Sequence edits in a nanobody directed against a plasmid stabilization protein

The target is a plasmid stabilization protein from unclassified Planctomycetota, with the sequence: MTFYKIVIKPGAERDLKGIDMAVLPRIAGAIDGLASNPRSTNTQKIKGSAEDYRLRVGSYRILYKIYEKEKVVDVFAIKHRREAYR

The starting nanobody, numbered sequentially and not by an antibody scheme, is: QVQLVESGGGSVQAGGSLRLSCAASGSAARANKMGWYRQAPGKQRELVAAIFLGVVTVYADFVKGRFTISRDNAKNTVYLQMNSLKPEDTAVYYCKAARYIGALGPLAFEYWGQGTQVTVSS

Modelled complex:
């Protein structure tokens, strides 16, 4: 099984600080899961982007890129469901 | 096997400072939540501060800016800088490391340190 390194970008860090403490365990667990399976059934490739993916967690979406060569998952945003569709 | 090693407790006068350290090893180094809890005699253990994913900090209301939690990812060590200490902060302080797995957030593990005594005298 291949494991990916998880990187939290500054934008995602800022987004995380605005999230209710009650939700943080679920977000943390979802991000942790990307290290072993960044393309699960709960993920979706974002239309119009070659490398952008989203993972649903309740009312939130975790937005990330997969750098397959480097084995890196780059989490760049965490948005509320309605914000992610702008 | 010991997963968390706490240090930095002790006795200080009111208004003083202490810095607690908690080094994680083995399975605890994979924690995505680390934090500090405290328990005074006759009271329930209560959250003081936690850090998620090494970046997001949460504080109990009674902290009111006096304490700062931080993590050194290279050393897998979490710190609690405690300033402006009051006698009511007297308690045993416990480090906790936890890992949440999956989008529903189930708990994979939870480790507690042995506790370190903090005593603040008038």
């Amino acid at each position: 099984m291949t494991f990916y390194k998880i990187v939290i970008k500054p934008g995602a860090e800022r987004d995380l600080k605005g999230i209710d403490m009650a939700v943080l365990p679920r977000i943390a667990g979802a991000i942790d899961g990307l290290a072993s399976n960044p393309r699960s059934t709960n993920t979706q490739k974002i239309k119009g982007s070659a490398e952008d993916y989203r993972l649903r967690v309740g009312s939130y979406r975790i937005l990330y890129k997969i750098y397959e060569k480097e084995k890196v998952v780059d989490v760049f945003a965490i948005k509320h469901r309605r914000e992610a569709y702008r | 096997q010991v997963q968390l090693v706490e240090s930095g407790g002790g006795s200080v006068q009111a208004g003083g400072s202490l810095r607690l350290s908690c080094a994680a090893s083995g399975s605890a180094a994979r924690a995505n939540k680390m934090g500090w809890y405290r328990q005074a005699p006759g009271k329930q253990r209560e959250l003081v501060a936690a850090i998620f994913l090494g970046v997001v900090t949460v504080y109990a209301d009674f902290v009111k800016g006096r304490f700062t939690i931080s993590r050194d990812n290279a050393k897998n060590t979490v710190y609690l800088q405690m300033n402006s200490l009051k006698p009511e902060d007297t308690a045993v302080y416990y480090c906790k490391a936890a890992r949440y797995i999956g989008a529903l957030g189930p708990l994979a593990f939870e480790y507690w340190g042995q506790g370190t005594q903090v005593t603040v005298s008038s």

All structures and outcomes described here are computed predictions, and none has been measured in the laboratory.

(1) The first variant carries tyrosine in place of Phe52 and isoleucine in place of Val55, both in the binder's CDR2. Phe52 rests against target Leu24 and Pro25, and Val55 against target Glu13. The variant is predicted to bind more avidly than the starting design. Tyr52 keeps the same partners, while Ile55 also reaches target Ile8 and Leu16. This added hydrophobic contact may explain the gain, although the edits are not tested separately. Both enter the template, the best design so far, on which each new variant is built.

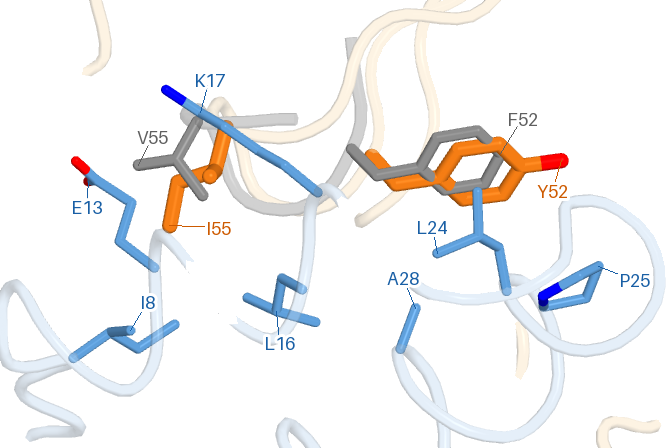
Tyrosine in place of Phe52 and isoleucine in place of Val55, with old side chains in gray, new ones in orange, and target residues, including Ile8, Glu13, Leu16, Leu24 and Pro25, in blue. Throughout, dashed lines are the polar contacts of just the one model drawn; the text counts only contacts that most of the models share.

(2) Tyrosine in place of Leu53 is paired with aspartate in place of Gly102. In the template, Leu53 contacts target Leu16 and Ala28, and Gly102 of CDR3 hydrogen-bonds, backbone to backbone, with target Gly29 and Ala30. The predicted change in binding is a large decrease, and the template stands. No reliable pose emerges, so crowding of the target helix by the larger side chains is only a conjecture.

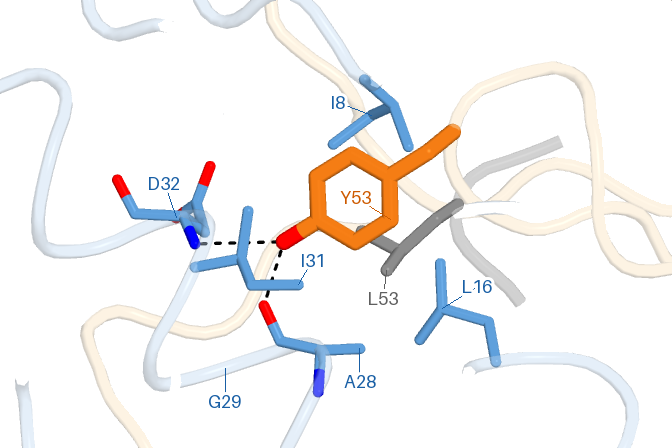
Tyrosine in place of Leu53, near target Leu16, Ala28 and Ile31.

(3) Tyrosine in place of Leu53 returns, with glutamate in place of Val56 and serine in place of Gly102. Val56 lies against target Leu16, Lys17 and Leu24, and the other two residues make the contacts just described. The edits yield a binder expected to grip far less firmly than the template, and they are dropped. The complex again cannot be modelled with confidence. Changes at positions 53 and 102 are shared suspects, though a charge beside the target's leucines could also be costly.

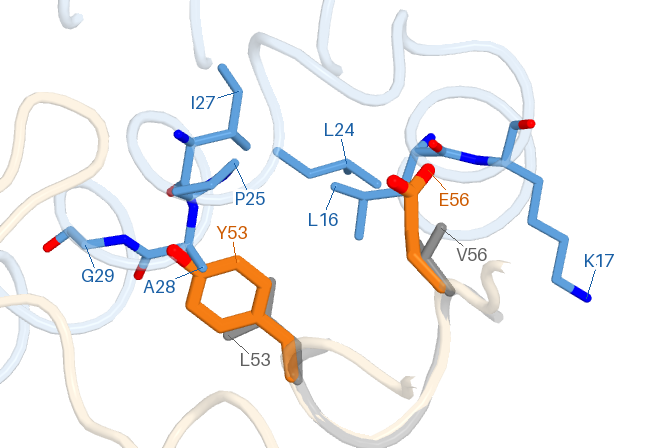
Tyrosine in place of Leu53 and glutamate in place of Val56, overlaid on the template's pose near target Leu16, Lys17, Leu24 and Ala28.

(4) CDR3 receives threonine in place of Ala103, tyrosine in place of Leu104 and tyrosine in place of Phe109. The Ala103 backbone hydrogen-bonds to target Arg26, which Leu104 only grazes, and Phe109 has no lasting target contact. In the presence of these edits, modelled binding appears enhanced, and all three join the template. Thr103 keeps the backbone bond, meets target Ala30, Leu55 and Val57, and hydrogen-bonds to target Asn42. The tyrosines add no contacts, so threonine's methyl and hydroxyl groups offer a plausible but unproven explanation.

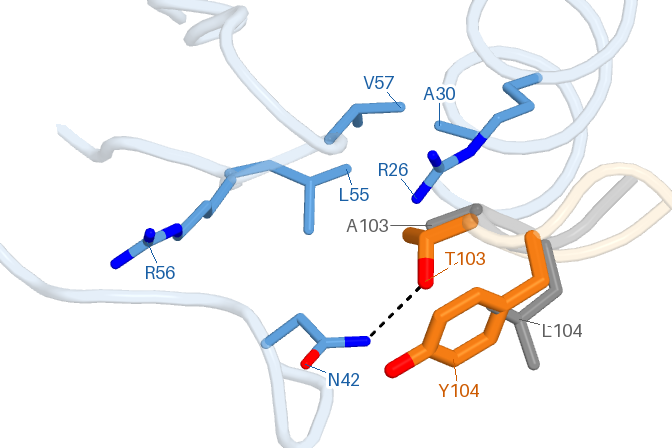
Threonine in place of Ala103 and tyrosine in place of Leu104, with target Arg26, Ala30, Asn42, Leu55 and Val57.

(5) The single edit is tryptophan in place of Ile55, which now touches target Ile8, Glu13, Leu16 and Lys17. Of the two designs, the better predicted binder is by far the template, which is retained. Trp55 gains target Ala12 but loses Lys17, and binder Leu53 parts from target Leu16. The indole is probably too bulky to fit here without disturbing the neighbouring packing.

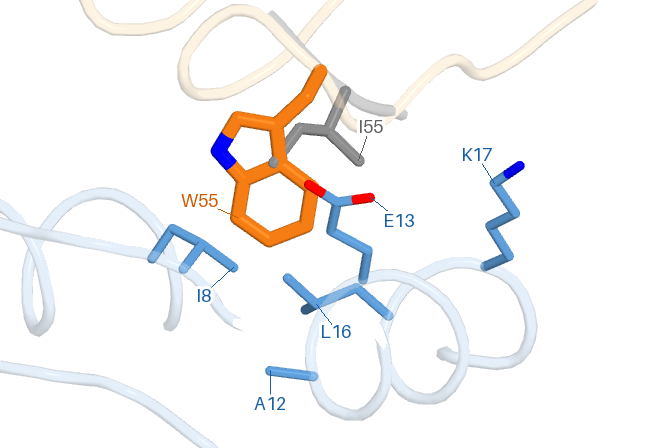
Tryptophan in place of Ile55, among target Ile8, Ala12, Glu13, Leu16 and Lys17.

(6) This variant has tyrosine in place of Pro106, a CDR3 residue with no persistent target contact. The edit makes predicted binding stronger and is carried forward. Tyr106 does not engage the target either, and binder Thr103 loses its contacts with target Asn42 and Val57. The contacts therefore do not explain the gain, which might arise from freeing the loop of proline's backbone constraint.

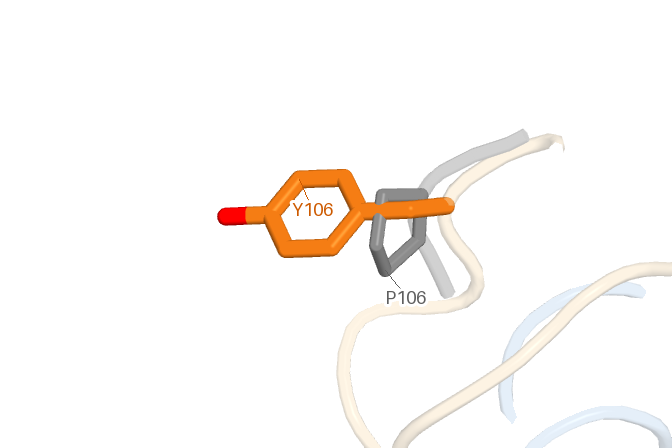
Tyrosine in place of Pro106, with no target residue near enough to be drawn.

(7) Proline in place of Ile55 accompanies valine in place of Gly102 and valine in place of Thr103. Ile55 covers the target patch around Ile8 and Leu16, while the backbone of Gly102 bonds to target Gly29 and Ala30, and that of Thr103 to target Arg26. The variant is expected to bind far less avidly than the template and is set aside. Without a trustworthy pose the cause is uncertain, but proline and branched valine may both restrict the shapes these loops need.

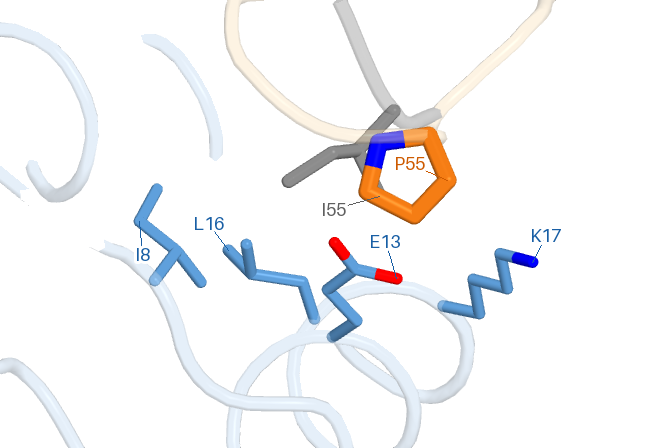
Proline in place of Ile55, overlaid on the template's pose beside target Ile8, Glu13, Leu16 and Lys17.

(8) CDR3 takes tryptophan in place of Tyr100, proline in place of Gly102 and serine in place of Gly105. Tyr100 rests on target Pro25, Gly102 bonds to the target helix, and Gly105 brushes target Pro25 and Arg26. The computed effect on binding is a large decrease, so the template is unchanged. Trp100 still meets Pro25, but Pro102 touches target Gly29 and Ala30 without hydrogen bonding. The bonds from binder Asn32 to target Ala28 and from binder Thr103 to Arg26 also disappear. Proline lacks an amide hydrogen, and its ring may hold the loop away from the helix.

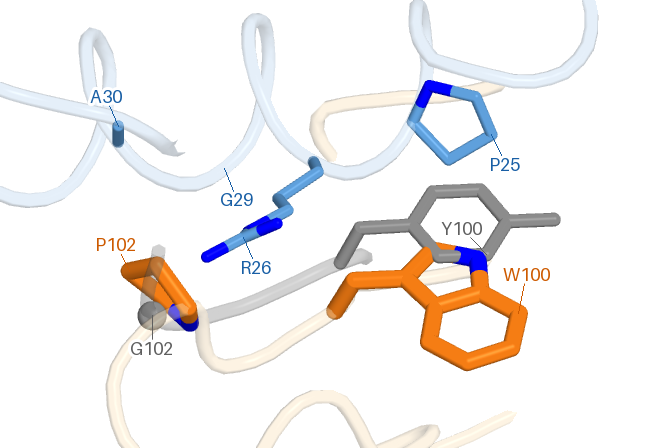
Proline in place of Gly102 and tryptophan in place of Tyr100, with target Pro25, Arg26, Gly29 and Ala30.

(9) The edits are phenylalanine in place of Val56, methionine in place of Ile101 and isoleucine in place of Thr103. Val56 contacts target Leu16, Lys17 and Leu24, Ile101 skims target Gly29 and Asp32, and Thr103 bonds to target Arg26. The resulting binder is predicted to grip less firmly than the template and is not kept. Those contacts survive, and Ile103 adds target Val57. Elsewhere, binder Leu53 gains target Ile8 while binder Tyr52 leaves target Pro25, suggesting that extra bulk shifts CDR2 without improving its fit.

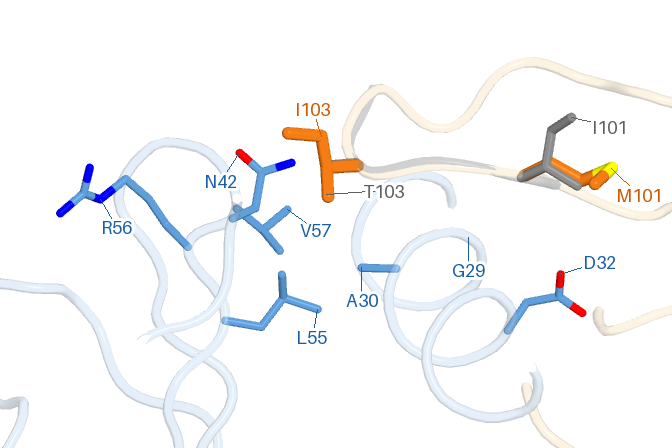
Isoleucine in place of Thr103 and methionine in place of Ile101, near target Gly29, Ala30, Asp32 and Val57.

(10) Arginine in place of Leu53 is combined with leucine in place of Ile101. Leu53 sits against target Leu16 and Ala28, whereas Ile101 only skirts target Gly29 and Asp32. With these edits, modelled binding appears greatly diminished, and the template stays. The nanobody adopts a different pose, in which Arg53 has no stable partner and Leu101 lies on Ala28. A long, charged side chain is probably ill suited to the nonpolar site that Leu53 fills.

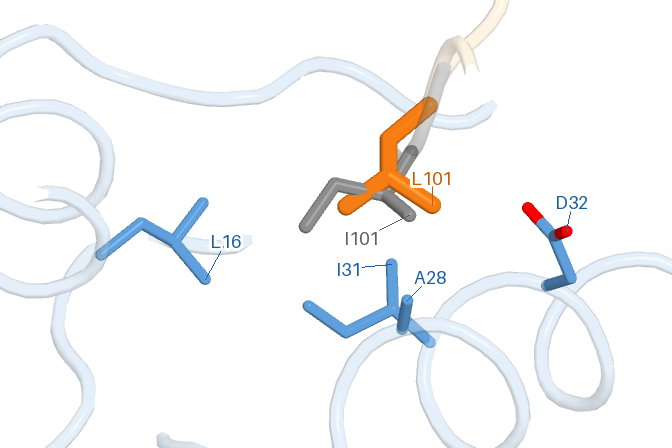
Leucine in place of Ile101, with the template overlaid on the new pose near target Leu16, Ala28, Ile31 and Asp32.

(11) The single edit is serine in place of Arg99, a CDR3 residue that forms a salt bridge with target Asp32. Of template and variant, neither is clearly the better predicted binder, and arginine stays. Ser99 makes no lasting contact, but binder Asn32 switches its hydrogen bond from target Ala28 to Asp32. Binder Val56 also loses target Lys17, and binder Gly102 its bond to target Gly29. The salt bridge seems dispensable, perhaps because Asn32 compensates.

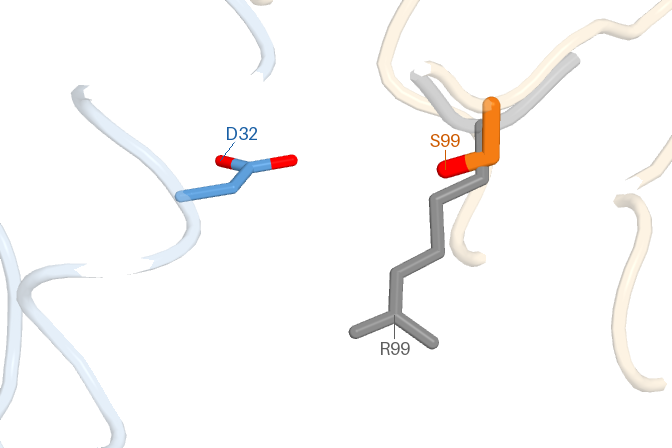
Serine in place of Arg99, with target Asp32.

(12) This variant has methionine in place of Leu53, the CDR2 residue lying against target Leu16 and Ala28. The edit makes predicted binding essentially no different and is not adopted. Met53 keeps the same partners, which suggests that a nonpolar side chain of about leucine's size is sufficient.

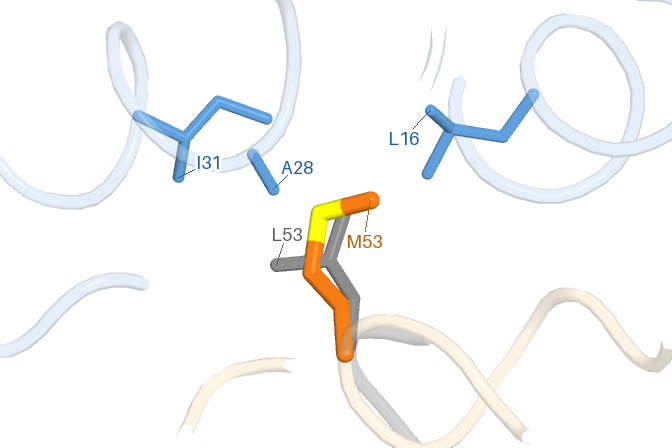
Methionine in place of Leu53, beside target Leu16, Ala28 and Ile31.

(13) Tryptophan in place of Arg30, in CDR1, is paired with glutamate in place of Tyr104. Arg30 lightly touches target Phe3 and Asp32, as Tyr104 does target Arg26. The variant is expected to bind about as well as the template, which remains in use. Trp30 has no steady partner, Glu104 forms a salt bridge with Arg26, and binder Thr103 regains target Val57. The cost of desolvating the charges may cancel the bridge's benefit, or the edits may offset each other.

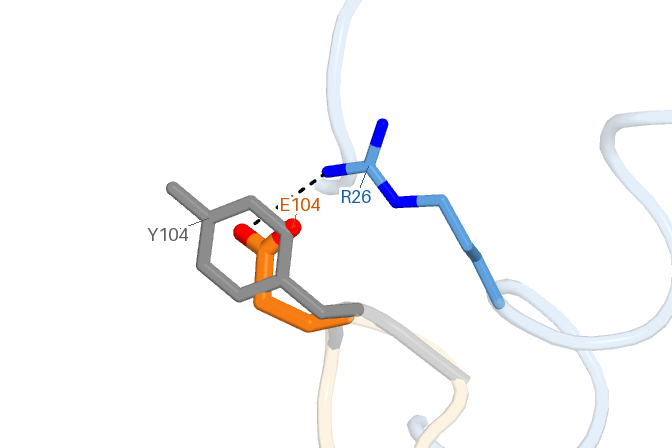
Glutamate in place of Tyr104, with target Arg26.

(14) Leucine in place of Tyr52 accompanies glycine in place of Thr103. Tyr52 lies over target Leu24 and Pro25, and the Thr103 backbone bonds to target Arg26. The predicted change in binding is a decrease, and neither edit is kept. Leu52 retains Leu24 but trades Pro25 for target Ala28, while Gly103 preserves the backbone bond. The loss of an aromatic ring against proline, a more flexible CDR3, or both may be responsible.

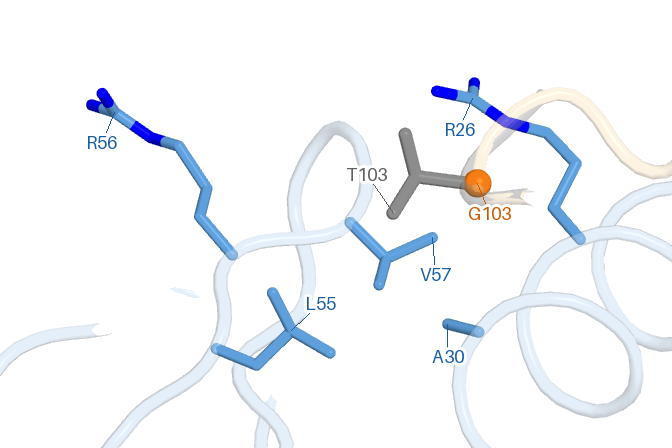
Glycine in place of Thr103, near target Arg26, Ala30, Leu55 and Val57.

(15) CDR3 receives tryptophan in place of Tyr100, valine in place of Ile101 and tyrosine in place of Gly102. The original residues run along the target helix, touching Pro25, grazing Asp32 and bonding to Gly29 and Ala30. The edits yield a binder computed to grip far less firmly than the template, and they are discarded. Tyr102 leans on Gly29 and Ala30 without the backbone bonds, Trp100 scarcely reaches Pro25, and Val101 loses contact. Binder Asn32 and Thr103 also lose their hydrogen bonds to the target. As with proline, a side chain at position 102 appears to wedge the surfaces apart.

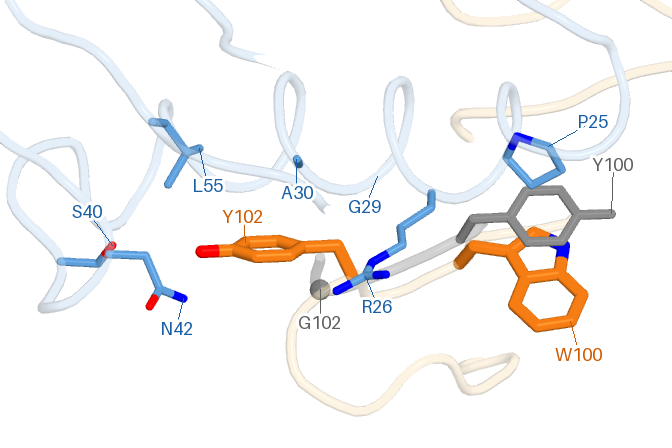
Tyrosine in place of Gly102 and tryptophan in place of Tyr100, with target Pro25, Arg26, Gly29 and Ala30.

(16) The edits are threonine in place of Arg30, glutamine in place of Asn32 and lysine in place of Ile55. Arg30 brushes target Phe3 and Asp32, Asn32 bonds to the backbone of target Ala28, and Ile55 contacts target Ile8, Glu13, Leu16 and Lys17. In their presence, predicted binding appears much diminished, and the template holds. Thr30 has no stable contact and Gln32 keeps the bond, but Lys55 retains only Ile8 and Glu13. Despite some new contacts elsewhere, binder Tyr52, Leu53 and Val56 lose target Pro25, Leu16 and Lys17, respectively. A charge at position 55 may unsettle the hydrophobic packing of CDR2.

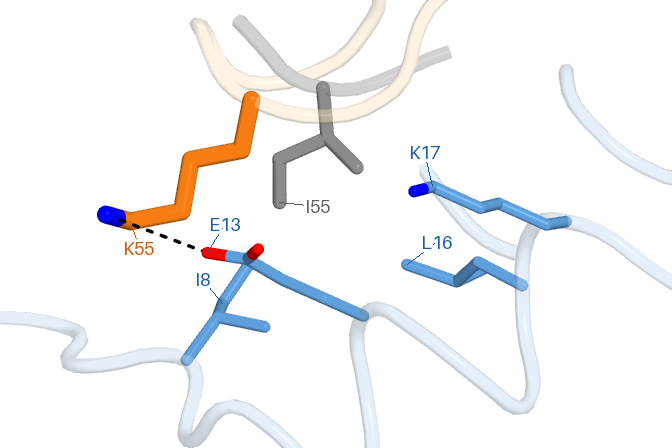
Lysine in place of Ile55, among target Ile8, Glu13, Leu16 and Lys17.

(17) Proline in place of Tyr52 is combined with isoleucine in place of Leu53 and alanine in place of Gly105. Tyr52 contacts target Leu24 and Pro25, Leu53 meets target Leu16 and Ala28, and Gly105 grazes target Pro25 and Arg26. Of the two designs, the template is much the better predicted binder and is retained. The variant takes a different pose, with none of the new residues steadily engaged. Proline and a β-branched neighbour may distort CDR2, although the edits cannot be judged individually.

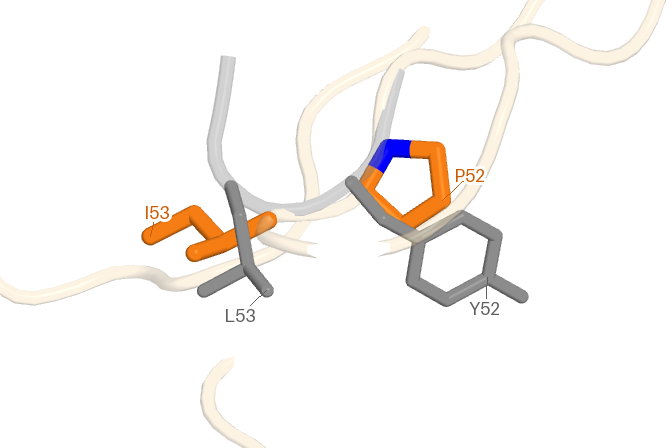
Isoleucine in place of Leu53 and proline in place of Tyr52, with the template overlaid on the new pose and no target residue near enough to be drawn.

The best design overall is variant 6, which is predicted to bind far better than the starting nanobody through a confidently modelled interface. It carries Tyr52, Ile55, Thr103, Tyr104, Tyr106 and Tyr109, and its sequence is: QVQLVESGGGSVQAGGSLRLSCAASGSAARANKMGWYRQAPGKQRELVAAIYLGIVTVYADFVKGRFTISRDNAKNTVYLQMNSLKPEDTAVYYCKAARYIGTYGYLAYEYWGQGTQVTVSS

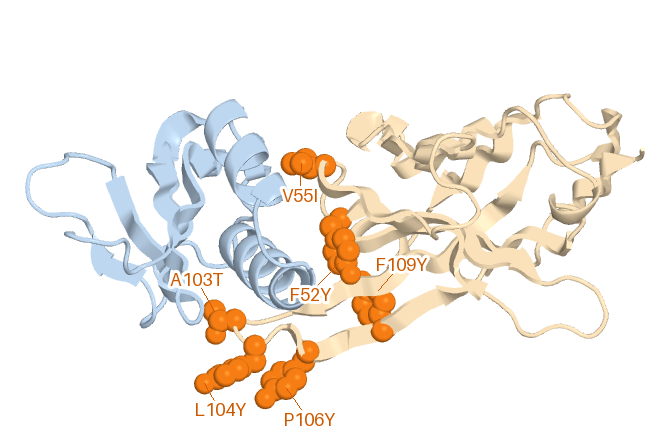
The final complex, with the target in pale blue, the binder in pale orange and the side chains that differ from the start as orange spheres.

Against this target, the predictions favor a hydrophobic CDR2 with closely fitted side chains. Binder position 52 appears to need an aromatic ring over target Leu24 and Pro25, and position 53 leucine or methionine against target Leu16 and Ala28. Isoleucine suits position 55, beside target Ile8 and Leu16, while Val56 and Val58 extend the surface across target Leu24 and Met21. Tryptophan at position 55 is strongly disfavored. Variants with charged residues or proline in this loop, or aromatic rings at positions 53 or 56, also fare poorly, although each carries other edits.

In CDR3, the predictions favor a close backbone approach to the target helix. Binder Gly102 bonds to target Gly29 and Ala30, Thr103 bonds to target Arg26, and Tyr100 rests on target Pro25, supported by the bond from CDR1 Asn32 to target Ala28. Tyrosine is preferred to proline at position 106, even without steady target contact, whereas salt bridges to target Arg26 or Asp32 bring no evident advantage. Position 102 is best left as glycine: although it is never edited alone, every variant with a side chain there is predicted to bind far more weakly.